# A minibinder against a bacterial ApeI dehydratase-like protein

An exposed strand edge next to a hydrophobic surface poses a double problem for a binder. Its backbone must supply hydrogen-bond partners in the right register, while its side chains must cover nonpolar groups and accommodate nearby charges. The target, a bacterial ApeI dehydratase-like domain-containing protein, presents such a site to an 85-residue minibinder. All structures and binding effects described here are computed, and none is measured.

Target sequence: MTKNEQEAWYSLTNIKRTSSNEIFADAIAYENSPWFSGHFPGEPILPGVAQLGMVFNVIKRVCGKNWKISGVKRVKFKRIIKPGDKIKIITNKKDDENSLHTFQVMVDSHIACSGILAVEKITDKNIG

Starting binder sequence: SEGDEFFEILEQLREILSLLLPELYFDPDEDYELDIEIREEDGKTIVEVYITVTDKKTGSTTTYYFVFEYVGGELRLRKARIYRN

The predicted pose of the binder on its target:
Amino acid sequence: MTKNEQEAWYSLTNIKRTSSNEIFADAIAYENSPWFSGHFPGEPILPGVAQLGMVFNVIKRVCGKNWKISGVKRVKFKRIIKPGDKIKIITNKKDDENSLHTFQVMVDSHIACSGILAVEKITDKNIG
Amino acid sequence: SEGDEFFEILEQLREILSLLLPELYFDPDEDYELDIEIREEDGKTIVEVYITVTDKKTGSTTTYYFVFEYVGGELRLRKARIYRN
């Protein structure tokens, strides 16, 4: 379907709060994702921006949809993620206002991407 | 799409940064650090991007700095600088 029936280039599963501030999720990037088919024949790689999207979706699934990203801080990309890699995402709320979340994207117990996601509550200024 | 404005911006950043920097080359002798800040200024969305690349062997850093304006659903590059030490 043209309406992004799946929408996701990946799946998020086993999303769980492991403490008041910590969330775990599992993910797998699909081999047939459009991100891979157009990015380097013979060497498909999950782009860093897709990794940030995964992290934000984890936060939205737990914290609700009334948040928008205001930035990312100190994001480091340490390993290439390939299609079919078993990905673990770990986020930790760092402040009492829920505006800063550290995150780690891991493959095989190694950090592939880490950083801080900054979010802010959506104000209802637009009445549609 | 189901993405918020950030993902629309992020998709366009991916396209633009791929043209300016190879998006996917990871050298084990380099560290990459990315900062993105999104703010509103006079009803416009401003996007600042820092990409810092550190050569682990020498400790030398290069920082790529971009400022974009997000207007009418499109990023427009307003400023680009390269800093080296």

In the starting model, binder Leu34, Ile36 and Ile38 pair through their backbones with target Val75, Val72 and Ser70. The binder's first helix lays Phe6, Phe7, Leu10 and Arg14 against the adjoining surface, and its loop residues Leu24 and Phe26 reach target Phe40 and Phe77, respectively. Each mutant is compared with the template, the best design up to that point, and all replacements are in the binder.

## The paired strand and the helix face

L34W/I36F is predicted to bind far worse than the starting design. Both positions keep their backbone hydrogen bonds, and the larger rings reach further, Trp34 to target Val49, Leu52 and Val75 and Phe36 to target Leu52. The pose shifts, however, and binder Phe26 loses target Arg79. The added bulk may displace the binder instead of filling empty space.

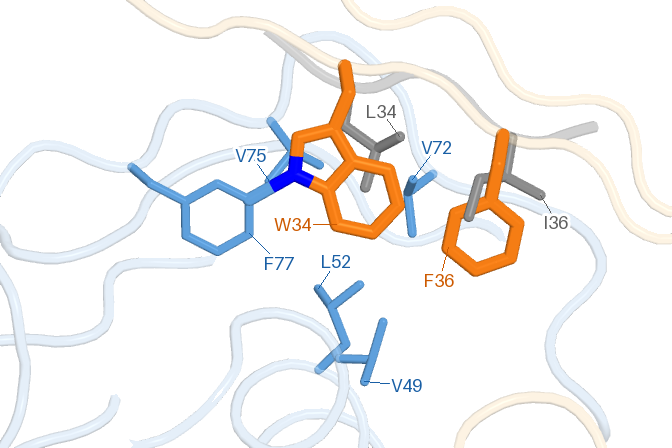
L34W/I36F near target Val49, Leu52, Val72, Val75 and Phe77, with old side chains in gray, new ones in orange and target residues in blue. Each close-up shows one of several predicted models, with close polar atoms joined by dashes; the text follows the consensus of the predictions, so the two can differ.

R14V/D35W ranks lower. In the helix, Val14 retains target Val49 but gives up the arginine's packing on target Pro47 and its hydrogen bond to target His39. On the strand, the new tryptophan lies against target Lys73 and Arg74 without the aspartate's hydrogen bond to the Arg74 backbone. Either lost polar contact could account for the decline.

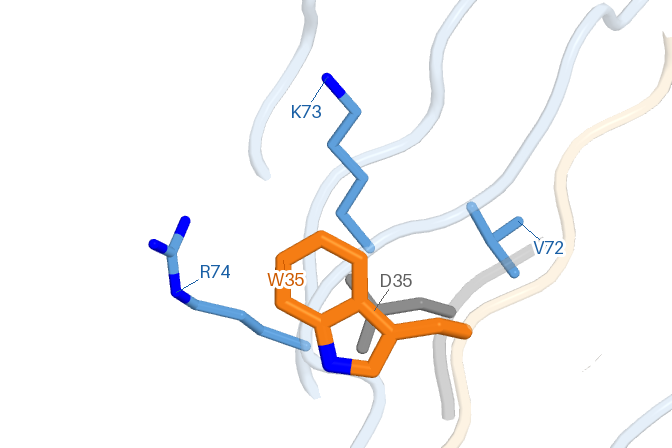
D35W beside target Val72, Lys73 and Arg74.

Predicted affinity also decreases with L10I/R14M. Binder Leu10 rests on target Val49, whereas isoleucine, which branches closer to the backbone, finds no lasting contact. Met14 packs on target Val49 and Leu52 but cannot reproduce the hydrogen bond to His39. The pose moves, and a new bond from binder Glu11 to target Gln6 evidently does not compensate.

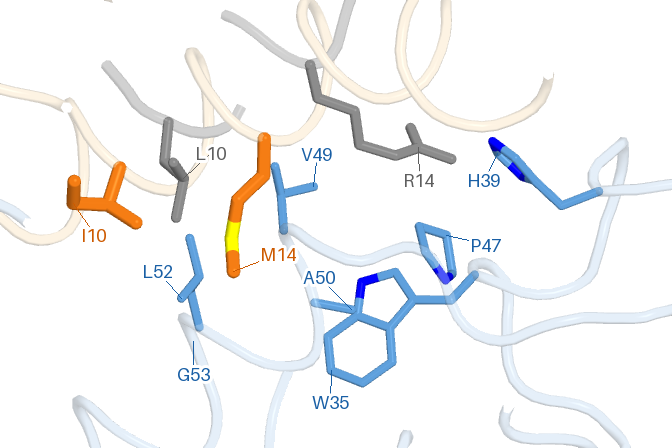
L10I/R14M among target residues including His39, Pro47, Val49 and Leu52.

F6V/L10M is predicted to bind worse. Binder Val6 still touches target Ile69, though with a smaller side chain, and Met10 exchanges target Val49 for Leu52 as the binder shifts. Both replacements are hydrophobic, which suggests that this face depends on shape as well as nonpolar character.

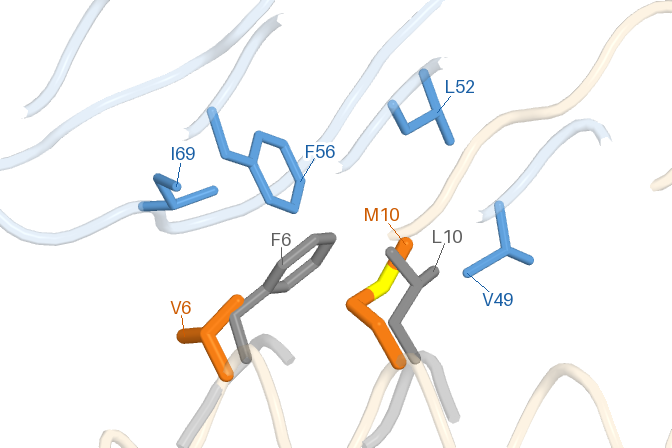
F6V/L10M with target Val49, Leu52, Phe56 and Ile69.

## The helix rim and the entry to the strand

E11V/D35V ranks below the template. Binder Glu11 only grazes target Trp9 and Trp35, and valine is similarly marginal, near target Met1 and Gln6 in an altered pose. Binder Val35 keeps the packing on target Lys73 but, like tryptophan before it, lacks the hydrogen bond to the Arg74 backbone. That shared loss points to a need for a polar side chain here.

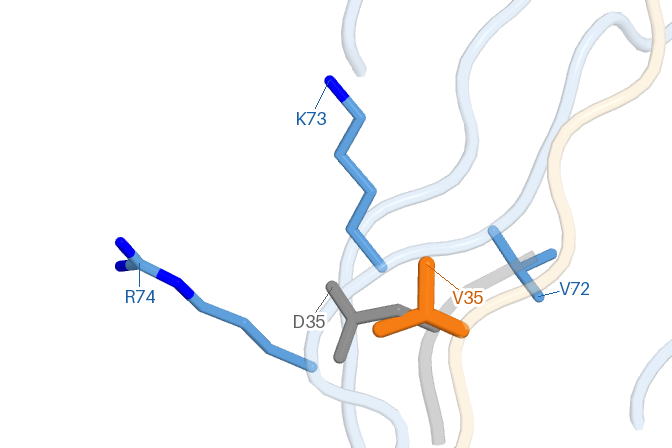
D35V next to target Val72, Lys73 and Arg74.

With E2N/E11F, predicted affinity increases, and this mutant becomes the template. Phe11 packs on target Trp35, giving the indole an aromatic partner that neither glutamate nor valine provides. Elsewhere, binder Leu10 gains target Leu52, and binder Glu23 forms a hydrogen bond to target His39. Asn2 merely brushes target Ile122 where glutamate had no steady partner, so the ring is the likelier cause, although it is not tested alone.

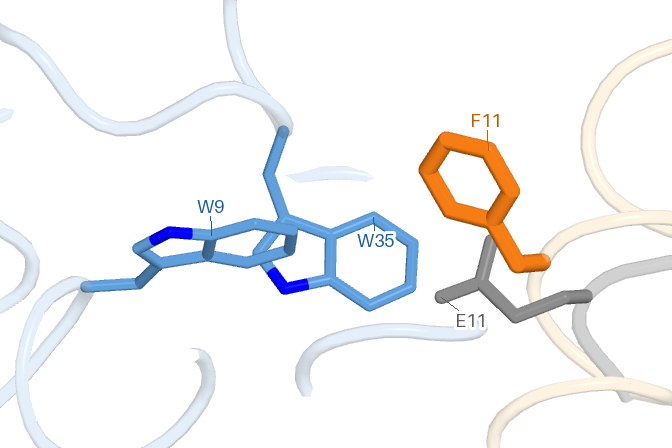
E11F with target Trp9 and Trp35.

D31E/L34F is predicted to bind worse than this new template. Binder Asp31 forms a salt bridge with target Lys76, which the longer glutamate fails to keep despite its identical charge. Phe34 preserves the backbone pairing and adds packing on target Val75, but the pose changes and the binder's loop releases its contacts from Glu23 to His39 and from Leu24 to Phe40 and Ile45. As with tryptophan, a ring at position 34 may be too bulky.

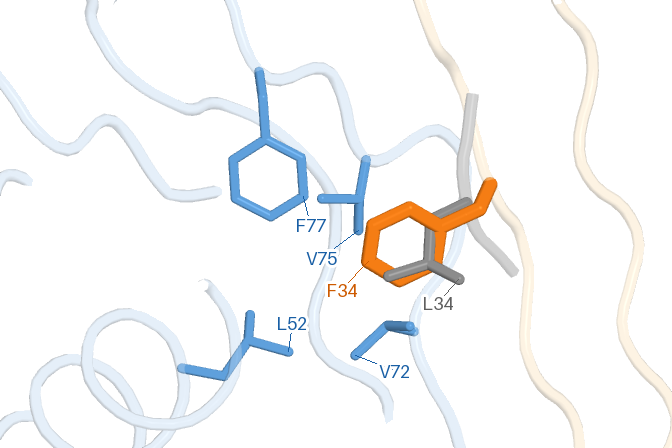
L34F among target Leu52, Val72, Val75 and Phe77.

R14K/Y32L ranks lower, even though both positions gain contacts. Arg14 in this template lies on target Trp35, and lysine adds target Pro47, Val49 and a hydrogen bond to the Ser37 backbone. Leu32 packs on target Phe77, whereas tyrosine only skims target Val75 and Lys76. The same contacts of binder Glu23 and Leu24 disappear, however, and their loss may outweigh the gains.

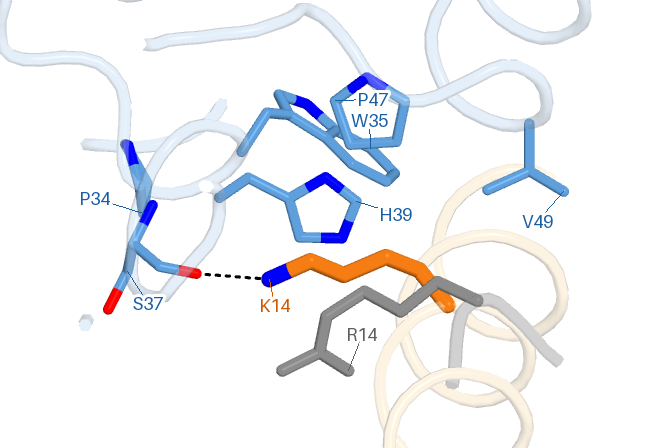
R14K with target residues including Trp35, Ser37, Pro47 and Val49.

F7L/I38M leaves predicted affinity essentially unchanged, and the template stays. Binder Phe7 by now sits only loosely near target Gln6, Gly53 and Asn57, and leucine settles on Gly53. Met38 reproduces the isoleucine's packing and backbone bond with target Ser70. Neither original side chain appears essential, as is plausible for a loosely held ring and a position that pairs through its main chain.

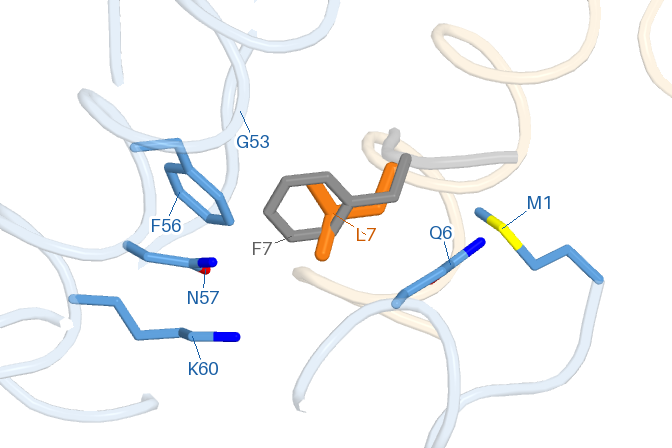
F7L near target residues including Gln6, Gly53, Phe56 and Asn57.

Predicted affinity decreases for D4E/Y32F. Binder position 4 stays at the fringe of the target's N-terminus with either acid. Phe32 moves onto target Phe77, and binder Arg14 regains target His39, while binder Glu23 loses His39 and Leu24 loses Phe40 and Ile45. The parallel with Leu32 suggests that a purely nonpolar residue here engages Phe77 at the loop's expense.

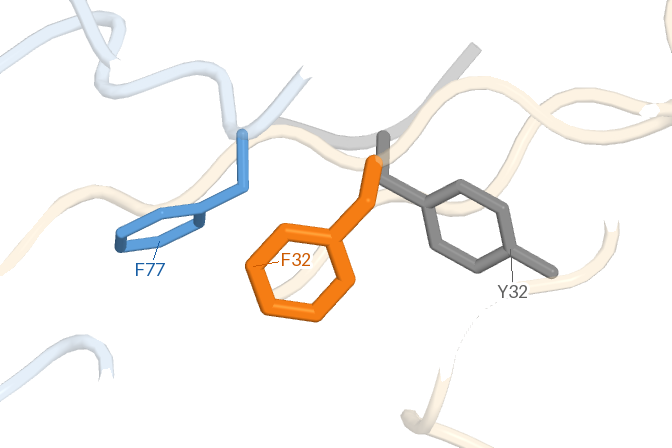
Y32F beside target Phe77.

## The loop and the flanking helix and strand

L10Q/F26W is predicted to bind far worse. Gln10 hydrogen-bonds to the backbone of target Val49 and still packs there, but it loses Leu52 and puts an amide on a hydrophobic patch. Binder Phe26 spans target Phe77, Lys78, Arg79 and Ile80, of which tryptophan retains only Ile80. Binder Glu23 and Leu24 again lose their contacts, and a new backbone bond from binder Tyr32 to target Phe77 does not rescue the mutant.

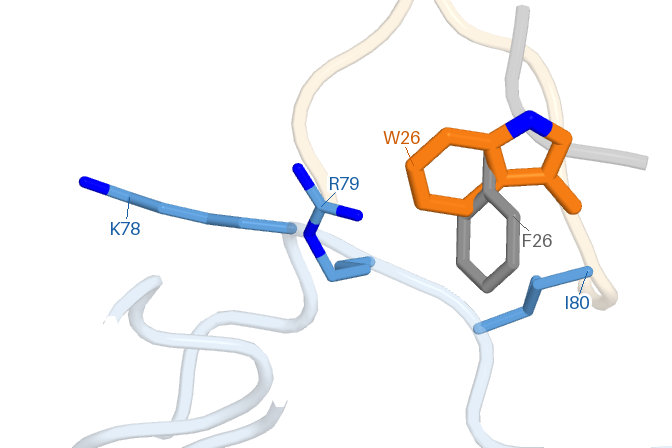
F26W near target Lys78, Arg79 and Ile80, with the old binder superimposed on the new pose.

F26Y/I36M ranks about level with the template and is not carried forward. Tyr26 holds target Arg79 and Ile80 but lets go of Phe77 and Lys78. Met36 keeps the backbone bond to target Val72 without the isoleucine's side-chain packing. These losses have little apparent cost, perhaps because the strand pairing survives and tyrosine stays close to phenylalanine in size.

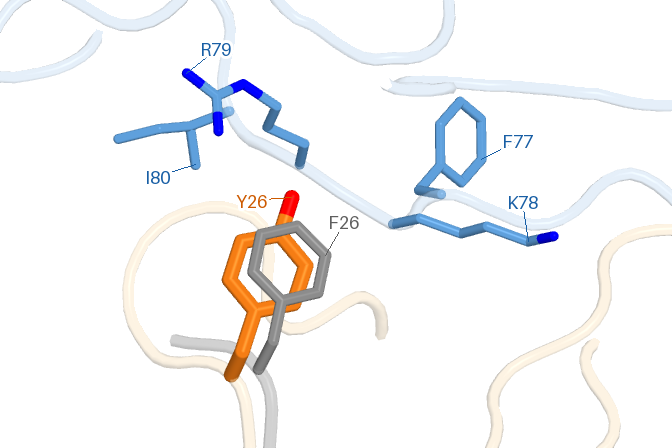
F26Y with target Phe77, Lys78, Arg79 and Ile80.

F7E/I36M is predicted to bind better and becomes the template. Glu7 packs against target Trp9 and hydrogen-bonds to it, giving a defined partner to a loosely engaged position. Met36 this time both pairs with and packs on target Val72, while binder Phe6 gains target Leu52 and binder Ile38 gains target Ile69. The earlier neutral result with Met36 hints that Glu7 matters more, but the replacements may act together.

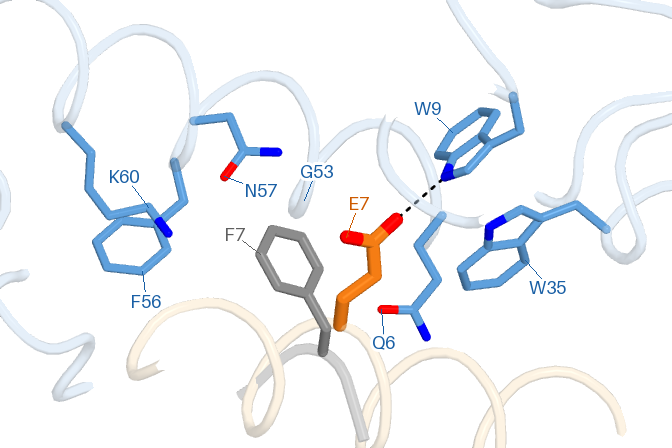
F7E among target residues including Gln6, Trp9, Trp35 and Gly53.

Y32H/D35N ranks higher still and takes over as the template. Like tyrosine, His32 makes only glancing contact with target Val75 and Lys76. Asn35 keeps the aspartate's packing on target Lys73 and its hydrogen bond to the Arg74 backbone. These unchanged contacts do not explain the gain, although they suggest that position 35 needs hydrogen-bonding ability more than negative charge.

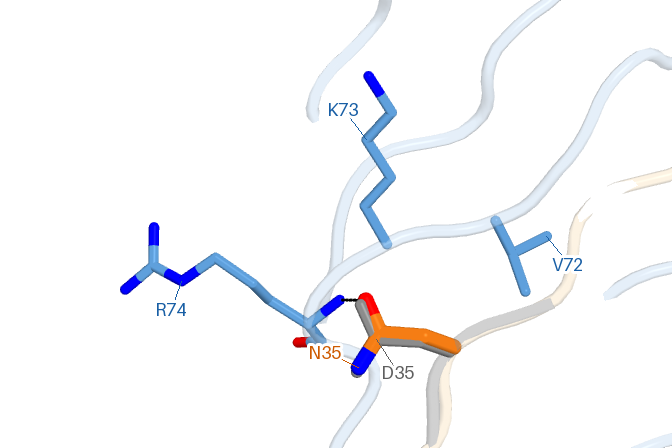
D35N alongside target Val72, Lys73 and Arg74.

N2Q/M36E is predicted to bind far worse, and the binder can no longer be placed reliably on the target. In the template, binder Asn2 only brushes target Phe56, Lys60 and Trp67, whereas Met36 sits on target Val72 within the paired strand. Burying a carboxylate against that valine is the more plausible cause, but there are no dependable new contacts to confirm it.

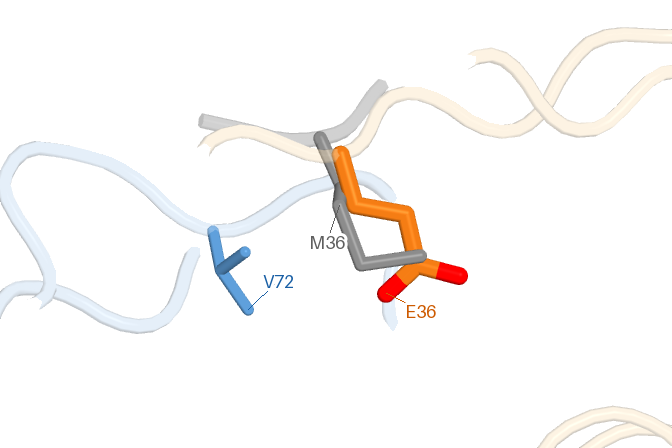
M36E beside target Val72.

L24R/E33D makes no clear difference to predicted affinity, so the template is retained. Arg24 preserves the leucine's packing on target Phe40 and Ile45, presumably through its aliphatic stem, and adds a salt bridge to target Glu43. The shorter Asp33 stays on target Arg74 but loses the glutamate's packing and salt bridge with Lys76. The gain and the loss may cancel.

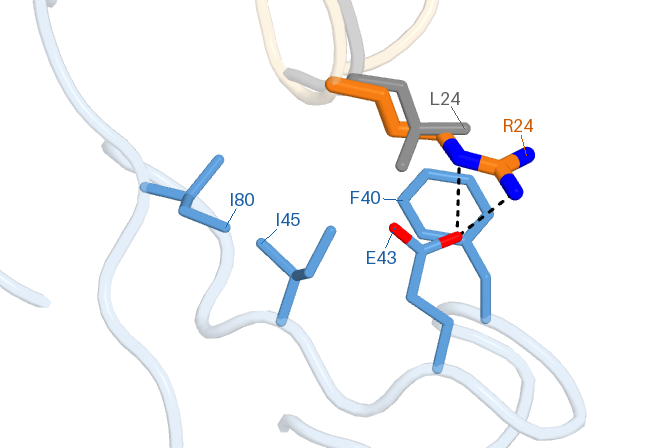
L24R with target Phe40, Glu43, Ile45 and Ile80.

E23N/G72D ranks lower. Binder Glu23 in this template packs on target Phe40 and hydrogen-bonds to the backbone of target Gly48, and the shorter asparagine sustains neither contact. Binder position 72 has no steady contact with the target as glycine or aspartate. The loss at position 23 is the visible explanation, though removing a loop glycine could also strain the binder's fold.

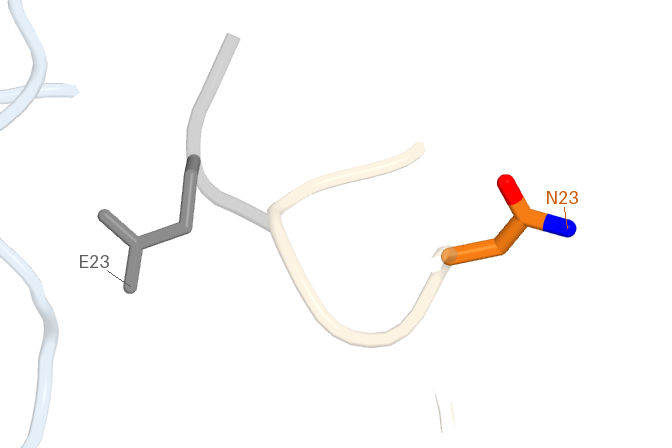
E23N with the old binder superimposed on the new pose and no target residue near enough to be drawn.

## The interface as a whole

The best design carries E2N/F7E/E11F/Y32H/D35N/I36M. It is predicted to bind far better than the starting design, and its interface is modelled with confidence.

Final binder sequence: SNGDEFEEILFQLREILSLLLPELYFDPDEDHELNMEIREEDGKTIVEVYITVTDKKTGSTTTYYFVFEYVGGELRLRKARIYRN

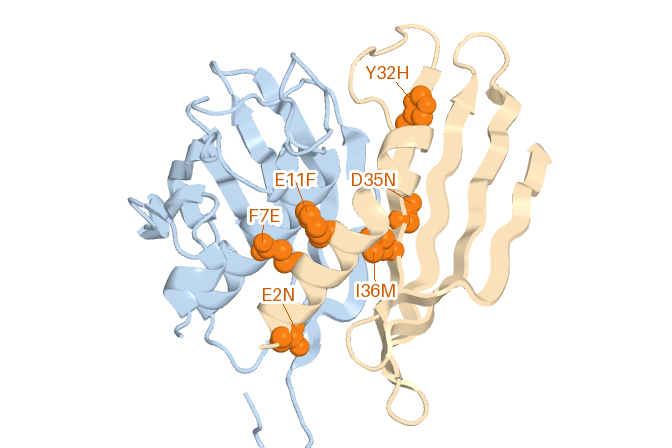
The final complex, with the target in pale blue, the binder in pale orange and side chains that differ from the start as orange spheres.

Because replacements are made in pairs, preferences at single positions remain inferences. The predictions favor a binder strand whose positions 34, 36 and 38 pair with the target edge from Ser70 to Val75 and carry aliphatic side chains: leucine at 34, and methionine or isoleucine at 36 and 38. A small hydrogen-bonding residue at 35 suits the target's Arg74 backbone, and binder Asp31 and Glu33 complement target Lys76.

On the helix, the favored arrangement has Phe6 and Leu10 covering the target patch formed by Val49, Leu52, Phe56 and Ile69. At its rim, binder Glu7 hydrogen-bonds to target Trp9, while binder Phe11 and Arg14 lie on target Trp35. In the loop, the predictions favor Glu23 reaching target Phe40 and Gly48, a side chain at 24 that can pack on target Phe40 and Ile45, and phenylalanine or tyrosine at 26 against target Arg79 and Ile80.

The predictions disfavor mutants with aromatic rings at binder positions 34 or 36, an acid at 36, purely nonpolar residues at 32 or 35, tryptophan at 26, or any of the replacements tried for Leu10 and Arg14. Above all, they favor added contacts that leave the binder's strand, helix and loop seated together.